An arginine on one of the target's helices sits at the centre of this site, with acidic, polar and aromatic side chains of the starting binder gathered around it. The target is a cupin domain-containing protein from Alphaproteobacteria, possibly a single domain of it, and the binder is a 69-residue helical minibinder. Nothing here is measured: structures and binding effects alike are computational predictions.

Target sequence: MSVRPRPPFIAHYSDLLKPYEREPVGMQGAGARFGQHFGLSRIGINLEVLPPGNRSSHPHAESREEEFVYILQGTPDVWVDGELYPLEPGDGVGFPAGTGIAHSFLNNSDADVHLLIVGEHQVEGNQLYYPLNPERMDLFRRRGRAWDDGPRNELGPHDGNARAGTRK

Starting binder sequence: MLYYEEDLEKLAKEMKEKGNVELGNKILEVIKNGEPDPFELMKLIEEYVKDEETNKLADKIFDVLFNEK

Structure prediction before any mutation:
């Protein structure tokens, strides 16, 4: 029996999942970009698979775009302003825009992590702050996207890099 | 960068159509040779942008490469 084609407003993440390498070390994974697939102009929504030893992004804060992340599978940590907070499936993490709270999701475990990442899509004038990456800040500044005049929170000691097998 | 390859290819071709053939060809070459480091690719692009119209395309490429969602 052949499988019926699904209507275009339905897709399974596994059919959209594509490998990516945002950096050679520590930022590799795979993503299903539902927002792009469905043509959503205001909502960014992705499922990301994050292998052990990888992080979702450079730690960053946003001036205008809100973000919400839901843990579908695995036990990542969230890095918030230099501190790690352990997560489990069913946890949600929210980042209001404009607060200066820098964040990233790290897979310090030994198994894949699945994240549902939701945020505002390309809000005009959104600027980014990268507390641990001055070279990236310089690039964003040259492109008019650096958030130089936002709130600056005190940073804890964690360097923002994921390390497989170090969870708990 | 296989995740964004079609978007980058389209923008590189548009870069050529707008008169920056050298930069457009370099972007296409980088895409064909494997997964580009987004940071290094943008540094390359900034060296070759020569007018306002192709600078706007460079902004679009920037947004494709650095979508953090």
């Amino acid at each position: 029996m052949s499988v019926r084609p699904r209507p275009p407003f339905i897709a399974h993440y596994s059919d959209l999942l594509k490998p990516y390498e945002r950096e050679p070390v520590g930022m590799q994974g795979a993503g299903a970009r539902f927002g792009q697939h469905f043509g959503l102009s205001r909502i960014g929504i992705n499922l990301e698979v994050l292998p052990p030893g990888n992080r979702s992004s450079h730690p960053h804060a946003e001036s205008r775009e809100e973000e919400f992340v839901y843990i579908l599978q695995g036990t990542p940590d969230v890095w918030v302003d230099g501190e790690l907070y352990p997560l489990e499936p069913g946890d949600g993490v929210g980042f209001p825009a404009g607060t200066g709270i820098a964040h990233s999701f790290l897979n310090n475990s030994d198994a894949d992590v699945h994240l549902l990442i939701v945020g505002e899509h390309q809000v005009e004038g959104n600027q980014l702050y990268y507390p641990l990456n001055p070279e990236r800040m310089d690039l964003f500044r040259r492109r008019g996207r650096a958030w130089d005049d936002g709130p600056r929170n005190e940073l804890g000691p964690h360097d923002g890099n994921a390390r497989a097998g170090t969870r708990k | 960068m296989l995740y964004y390859e079609e978007d980058l290819e389209k923008l590189a071709k548009e870069m050529k159509e707008k008169g920056n053939v050298e930069l457009g060809n370099k972007i296409l070459e980088v895409i064909k040779n494997g997964e580009p480091d987004p940071f290094e690719l943008m540094k390359l692009i900034e060296e070759y942008v020569k007018d306002e119209e192709t600078n706007k395309l460079a902004d679009k490429i920037f947004d494709v490469l650095f979508n953090e969602k």

That arginine is the target's R143. Together with R136, L139, F140, R142 and the loop residue R145, it forms a basic, partly hydrophobic surface facing the binder's third and fourth helices. The binder's two ends reach toward the target's strands. Each variant is compared with the parent sequence, the best design up to that point, which is initially the starting binder.

D63H replaces an aspartate on the binder's fourth helix that forms a salt bridge with the target's R145. Per the model, binding moves sharply downward. The histidine rests against the target's Q122 instead, and the binder's E68 also loses its bridge to the target's R136. A mostly neutral ring is probably a poor substitute for a carboxylate beside R145.

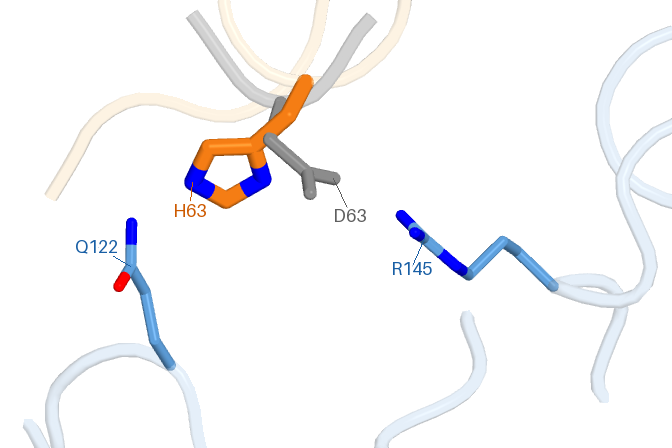
D63H near the target's Q122 and R145, with the old side chain gray, the new one orange and target residues blue. Throughout, dashed lines are the polar contacts of just the one model drawn; the text goes by what most predictions agree on, which may be fewer bonds.

F39I/A58P changes a third-helix phenylalanine lying against the target's E135 and L139, and a fourth-helix alanine that grazes R143. Predicted binding is diminished. I39 keeps E135 but loses L139, and the binder's E40 comes close to the like-charged E135, while P58 remains marginal to the interface. Isoleucine's shorter reach could be responsible, as could a proline straining the helix.

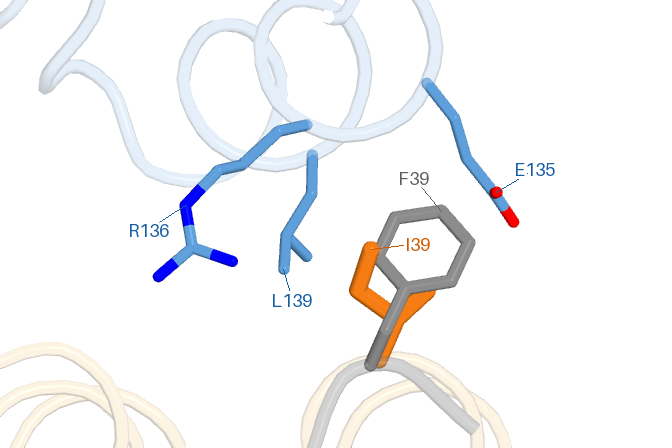
F39I with the target's E135, R136 and L139.

M42Q alters another third-helix side chain in contact with the target's L139. The modelled hold on the target is looser. Glutamine still meets L139, but the binder's E46 loses its salt bridge to the target's R143. A polar amide likely makes a worse neighbour for leucine than methionine does, despite their similar length.

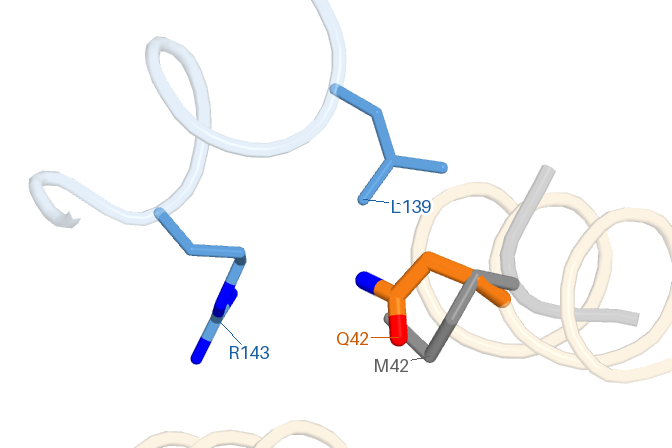
M42Q with the target's L139 and R143.

D37N/K69T pairs a loop aspartate that has no lasting target contact with the terminal lysine, which bridges to the target's E65, lies against G119 and hydrogen-bonds to N46 through its backbone. The pair is predicted to weaken binding. N37 stays out of contact, and T69 retains only the backbone bond. The lost salt bridge may matter, but its effect cannot be separated from that of D37N.

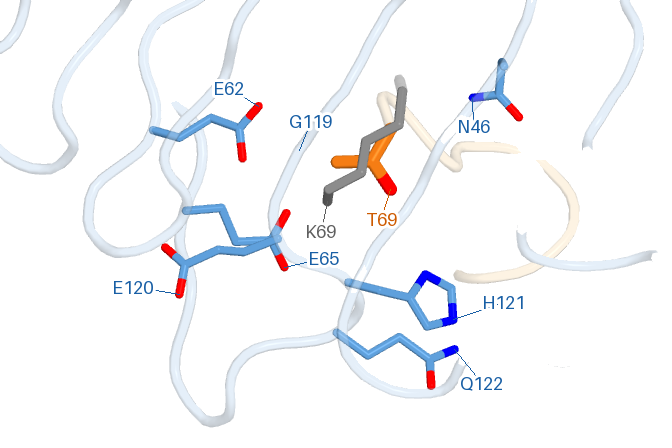
K69T among target residues including N46, E65 and G119.

D59R reverses the charge of a fourth-helix aspartate that pairs with both R143 and R145 of the target. Computed binding falls steeply. The new arginine only brushes R143, and the binder's E46 loses its own bridge to that residue. Repulsion from the target's arginines is the natural reading.

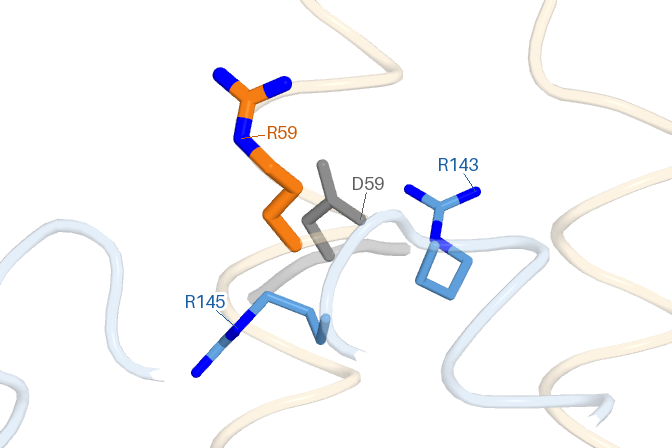
D59R with the target's R143 and R145.

E46T/K69R removes a third-helix glutamate bridging the target's R142 and R143, and exchanges the lysine that pairs with the target's E65. Predicted binding is essentially unaffected, and the parent sequence stays. T46 lies against R143 without a charge to offer, while R69 bridges to the target's E62, E65 and E67. The binder's E68 lets go of the target's Y130 and R136. Gains and losses may cancel, or neither edit may matter much.

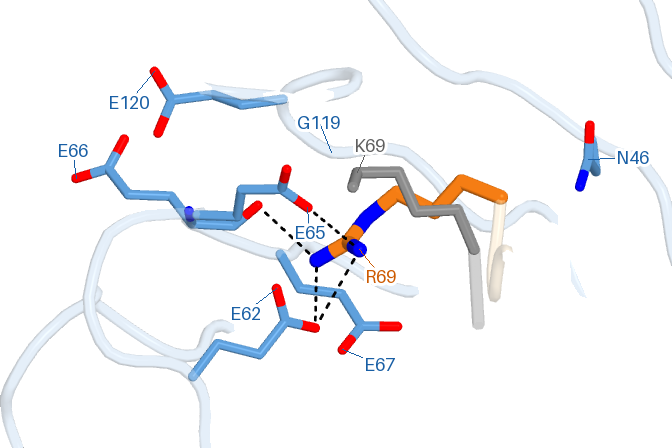
K69R among target residues including E62, E65 and E67.

A58L/D63S enlarges the alanine at the edge of the target's R143 and replaces the aspartate paired with R145. The predicted hold loosens. L58 now rests on R143, but S63 scarcely reaches R145, and the binder's D59 and E46 lose bridges to R145 and R143 respectively. As with D63H, this suggests that position 63 benefits from an acid, although A58L may share the responsibility.

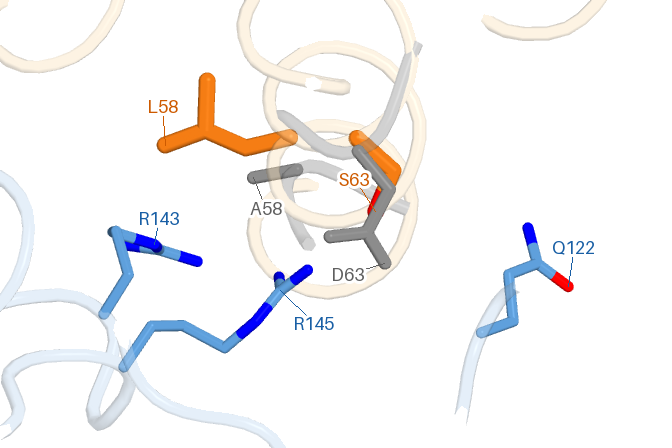
D63S and A58L with the target's Q122, R143 and R145.

F62Y adds a hydroxyl to the fourth-helix phenylalanine nestled among the target's L139, F140, R143 and R145. In the model this weakens binding greatly. The complex cannot be placed with confidence, so there are no new contacts to interpret. One possibility is that the pocket has neither room nor a bonding partner for the hydroxyl.

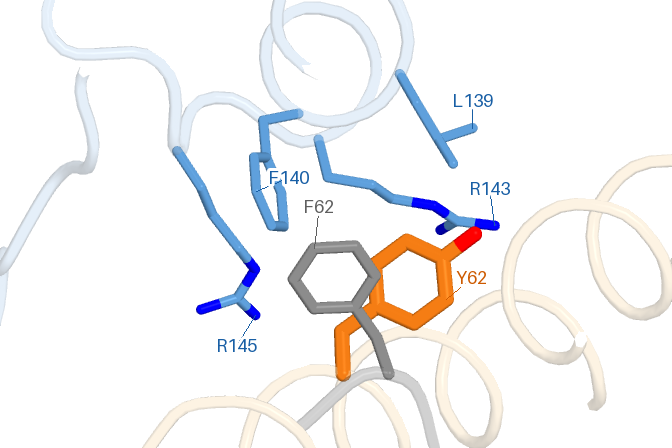
F62Y with the target's L139, F140, R143 and R145.

F66Q changes the phenylalanine one helical turn further on, which covers the target's R136, L139 and F140. Per the model, binding moves downward. The binder shifts, with Q66 hydrogen-bonding to the target's R145 and the backbone of N126, while the binder's Y3 leaves the target's Y20, G31 and R33. The new polar contacts apparently do not repay the loss of hydrophobic cover.

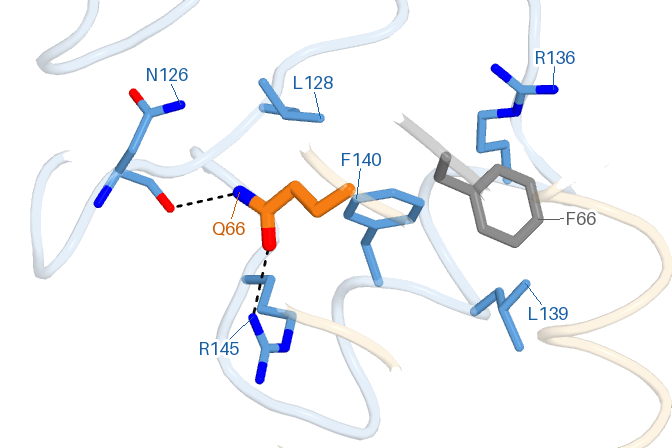
F66Q among target residues including N126, L139, F140 and R145.

E35Q/F62G neutralizes a loop glutamate lying against the target's like-charged E21, and strips the side chain from the pocket beside L139 and F140. Predicted binding is greatly diminished. Q35 keeps only a glancing contact with E21, and G62 makes no sustained contact. An empty pocket and a flexible glycine within a helix plausibly outweigh any relief of repulsion, though neither edit is tested alone.

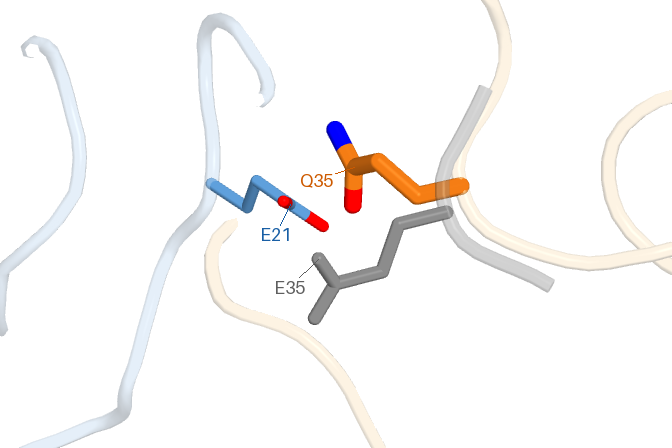
E35Q with the target's E21.

L57Y replaces a fourth-helix leucine that has no persistent contact with the target. The modelled hold is tighter, and this variant becomes the parent sequence. The tyrosine makes no regular contact either. Elsewhere the binder's P38 settles against the target's R22, and its E68 releases the target's Y130 and R136. The contacts do not explain the gain, which may be indirect.

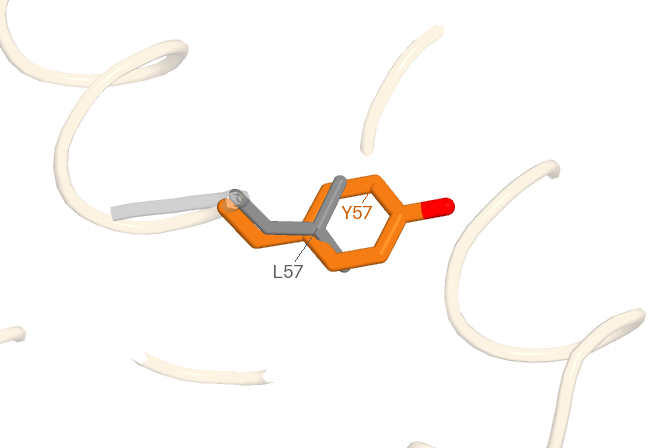
L57Y, with no target residue close enough to be drawn.

F62E/E68K puts an acid in place of the phenylalanine held by the target's L139, F140, R143 and R145, and reverses the charge of a tail glutamate that now only skims the target's R22 and N46. The pair is predicted to weaken binding severely. The binder moves: its new E62 bridges to the target's R143 but abandons L139 and F140, K68 lies on the target's Q122, and Y3 is again displaced. A salt bridge seems no replacement for hydrophobic packing at position 62, though E68K may also contribute.

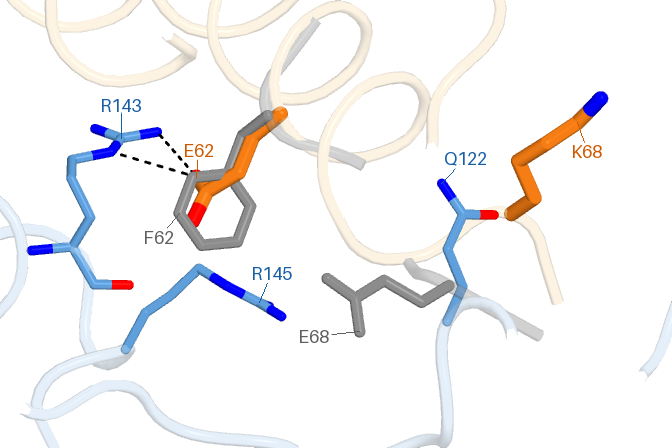
F62E and E68K with the target's Q122, R143 and R145, the old binder laid onto the new pose.

L2G/F39M trims a leucine that lightly touches the target's K18 and P19, and exchanges the phenylalanine now lying across E135, R136 and L139. Computed binding moves upward, and both edits join L57Y in the parent sequence. G2 just reaches K18, while M39 keeps the same partners as the ring. A long, flexible side chain may fit this surface more easily, but the contacts change little and do not show which edit helps.

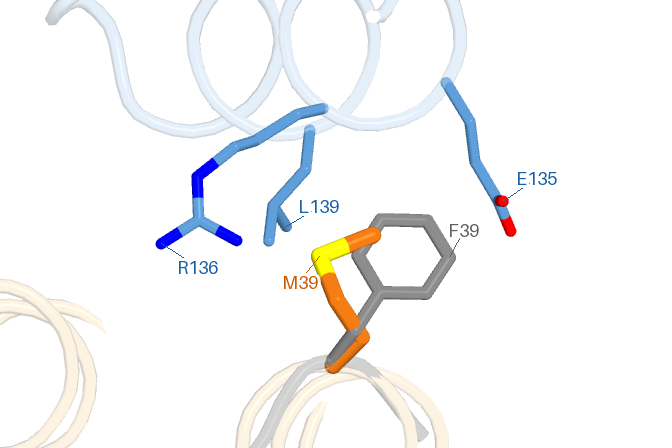
F39M with the target's E135, R136 and L139.

Y3W/E68D enlarges the tyrosine that lies on the target's Y20, G31 and R33, and shortens the tail glutamate, here only just touching the target's S57 and R136. Predicted binding is about unchanged, so neither edit is kept. W3 preserves the tyrosine's contacts, reaches the target's N46 and adds a backbone hydrogen bond with P19. D68 bridges to the target's R22 as the binder's Y4 loses its hydrogen bond there. This surface appears to accept either aromatic ring.

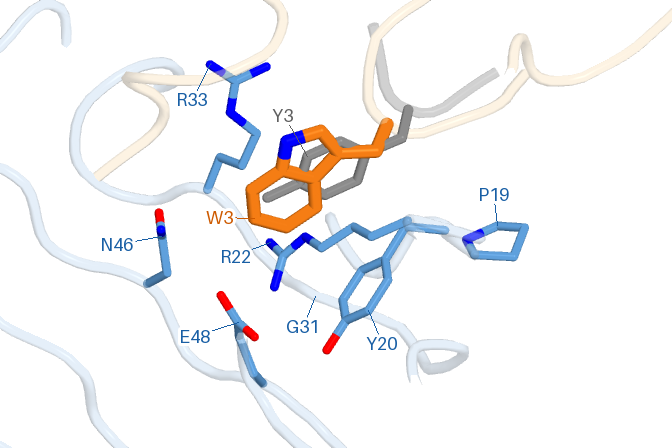
Y3W among target residues including P19, Y20, G31, R33 and N46.

D59Q/K69T removes the aspartate paired with the target's R143 and R145, and the lysine now paired with the target's E62 and E65. The modelled hold is neither tighter nor looser, and the parent sequence stands. Q59 hydrogen-bonds to R143, including its backbone, and still lies against R145. T69 rests on the target's G44 and G119. Hydrogen bonds can apparently stand in for the charge at position 59, and the terminal lysine seems dispensable in this combination.

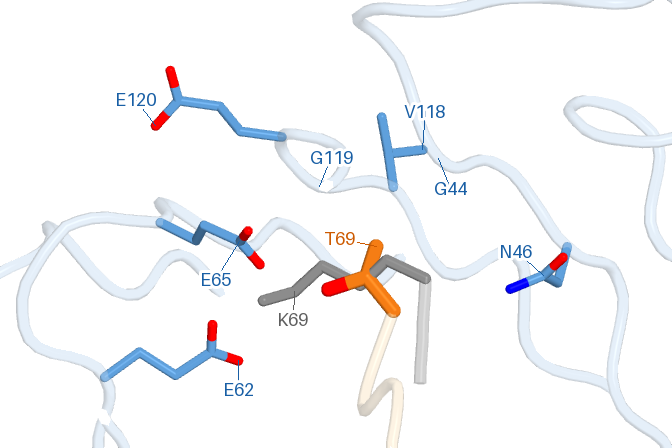
K69T among target residues including G44, E62, E65 and G119.

D59Q/F62M replaces the same aspartate between the target's R143 and R145, along with the phenylalanine that touches both arginines, L139 and F140. The prediction is that this strengthens binding, and both edits enter the parent sequence. M62 keeps L139, F140 and R143, while Q59 bonds to the backbone of R143 and lies against R145. The binder's V49 and N55 also close in on R143, although its E46 loses the bridge there. Unlike tyrosine, glycine or glutamate, methionine offers a pliable nonpolar filling, which may allow this closer seating. Neither edit is tested alone, so the credit belongs to the pair.

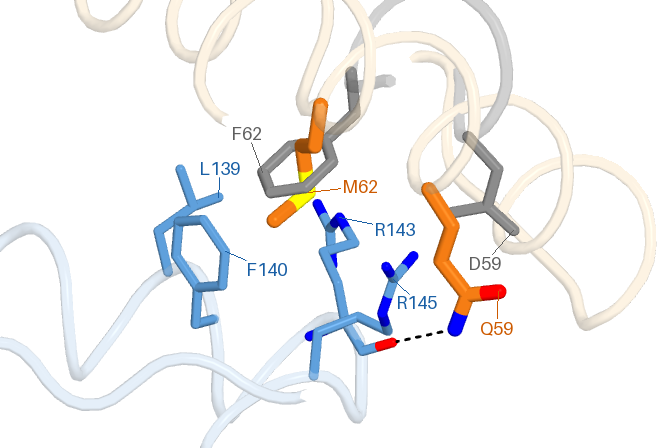
F62M and D59Q with the target's L139, F140, R143 and R145.

M39I/A58V introduces branched side chains for the methionine spanning the target's E135, R136 and L139 and the alanine bordering R143. Predicted binding is diminished. As in the earlier isoleucine variant, position 39 loses L139 and the binder's E40 approaches the target's E135. V58 still only grazes R143, and the binder's V49 comes away from it. The repetition suggests that isoleucine is too short, but both variants also put a poorer helix former at position 58.

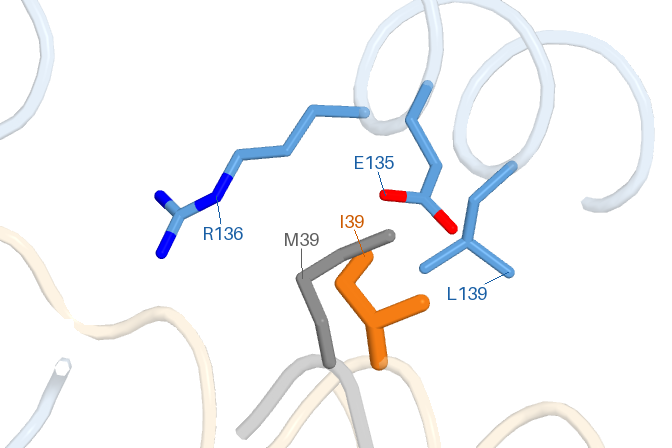
M39I with the target's E135, R136 and L139.

K69R, on its own, replaces the lysine that bridges to the target's E62 and E65 and lies against its E67 and G119. The computed hold is looser. The arginine adds a bridge to the target's E67 and hydrogen bonds to the backbone of its E66 and E120. Meanwhile the binder's P38 leaves the target's R22, and V49 and N55 give up some contact with R143. Extra bonds at the tail may come at the expense of seating elsewhere, which would also fit the lack of predicted gain from E46T/K69R.

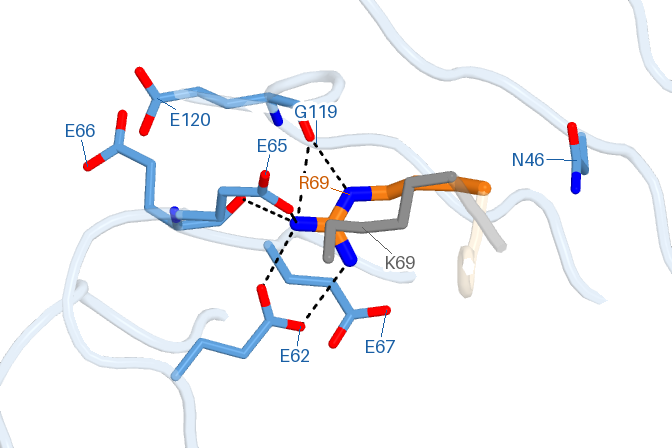
K69R among target residues including E62, E65, E66, E67 and E120.

P38N/E68Y changes the proline on the third helix that rests on the target's R22, and the tail glutamate that now bridges to R22 and bonds through its backbone to N46. Binding is predicted to weaken drastically. The model finds no reliable arrangement of the complex, so the cause is uncertain. Losing both partners of R22 together is a plausible explanation.

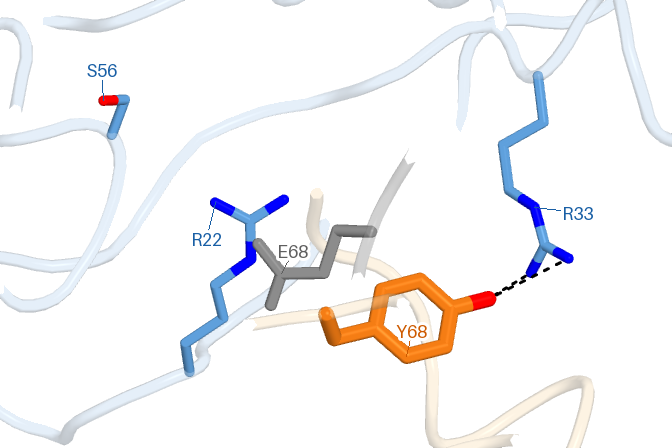
E68Y with the target's R22, R33 and S56.

The best design overall is the starting binder with L2G/F39M/L57Y/D59Q/F62M. Its predicted binding is far better than that of the start, and its interface is modelled with confidence.

Final binder sequence: MGYYEEDLEKLAKEMKEKGNVELGNKILEVIKNGEPDPMELMKLIEEYVKDEETNKYAQKIMDVLFNEK

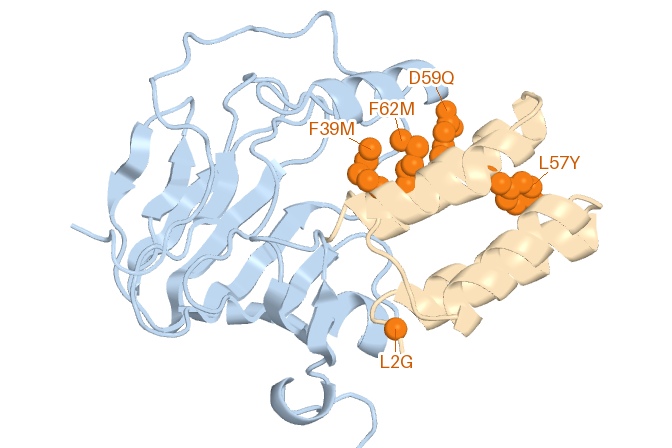
The whole final complex, with the target pale blue, the binder pale orange and the side chains that differ from the start as orange spheres.

The predictions favor, above all, nonpolar cover for the target's L139 and F140, supplied by the binder's M39, M42, M62 and F66. Position 62 appears the most demanding: phenylalanine and methionine serve, whereas every variant with tyrosine, glycine or glutamate there fares far worse in the model. Glutamine is disfavored at 42 and 66, and position 39 seems to need enough length to reach L139.

Around the target's R143 and R145, the predictions favor an acid at binder position 63 and an acid or a hydrogen-bonding amide at 59, where arginine should be avoided. Alanine is the safest choice at 58, although its replacements are only seen alongside other edits. Tyrosine is favored over leucine at 57 without any evident contact to account for it.

Toward the edges, the modelled interface keeps an aromatic residue at binder position 3 against the target's Y20 and R33, and P38 with an acid at 68 beside the target's R22. Lysine is preferred to arginine at 69, and additional salt bridges there bring no predicted benefit. The designs predicted to bind best keep the hydrophobic patch filled and give the surrounding arginines acidic or hydrogen-bonding partners.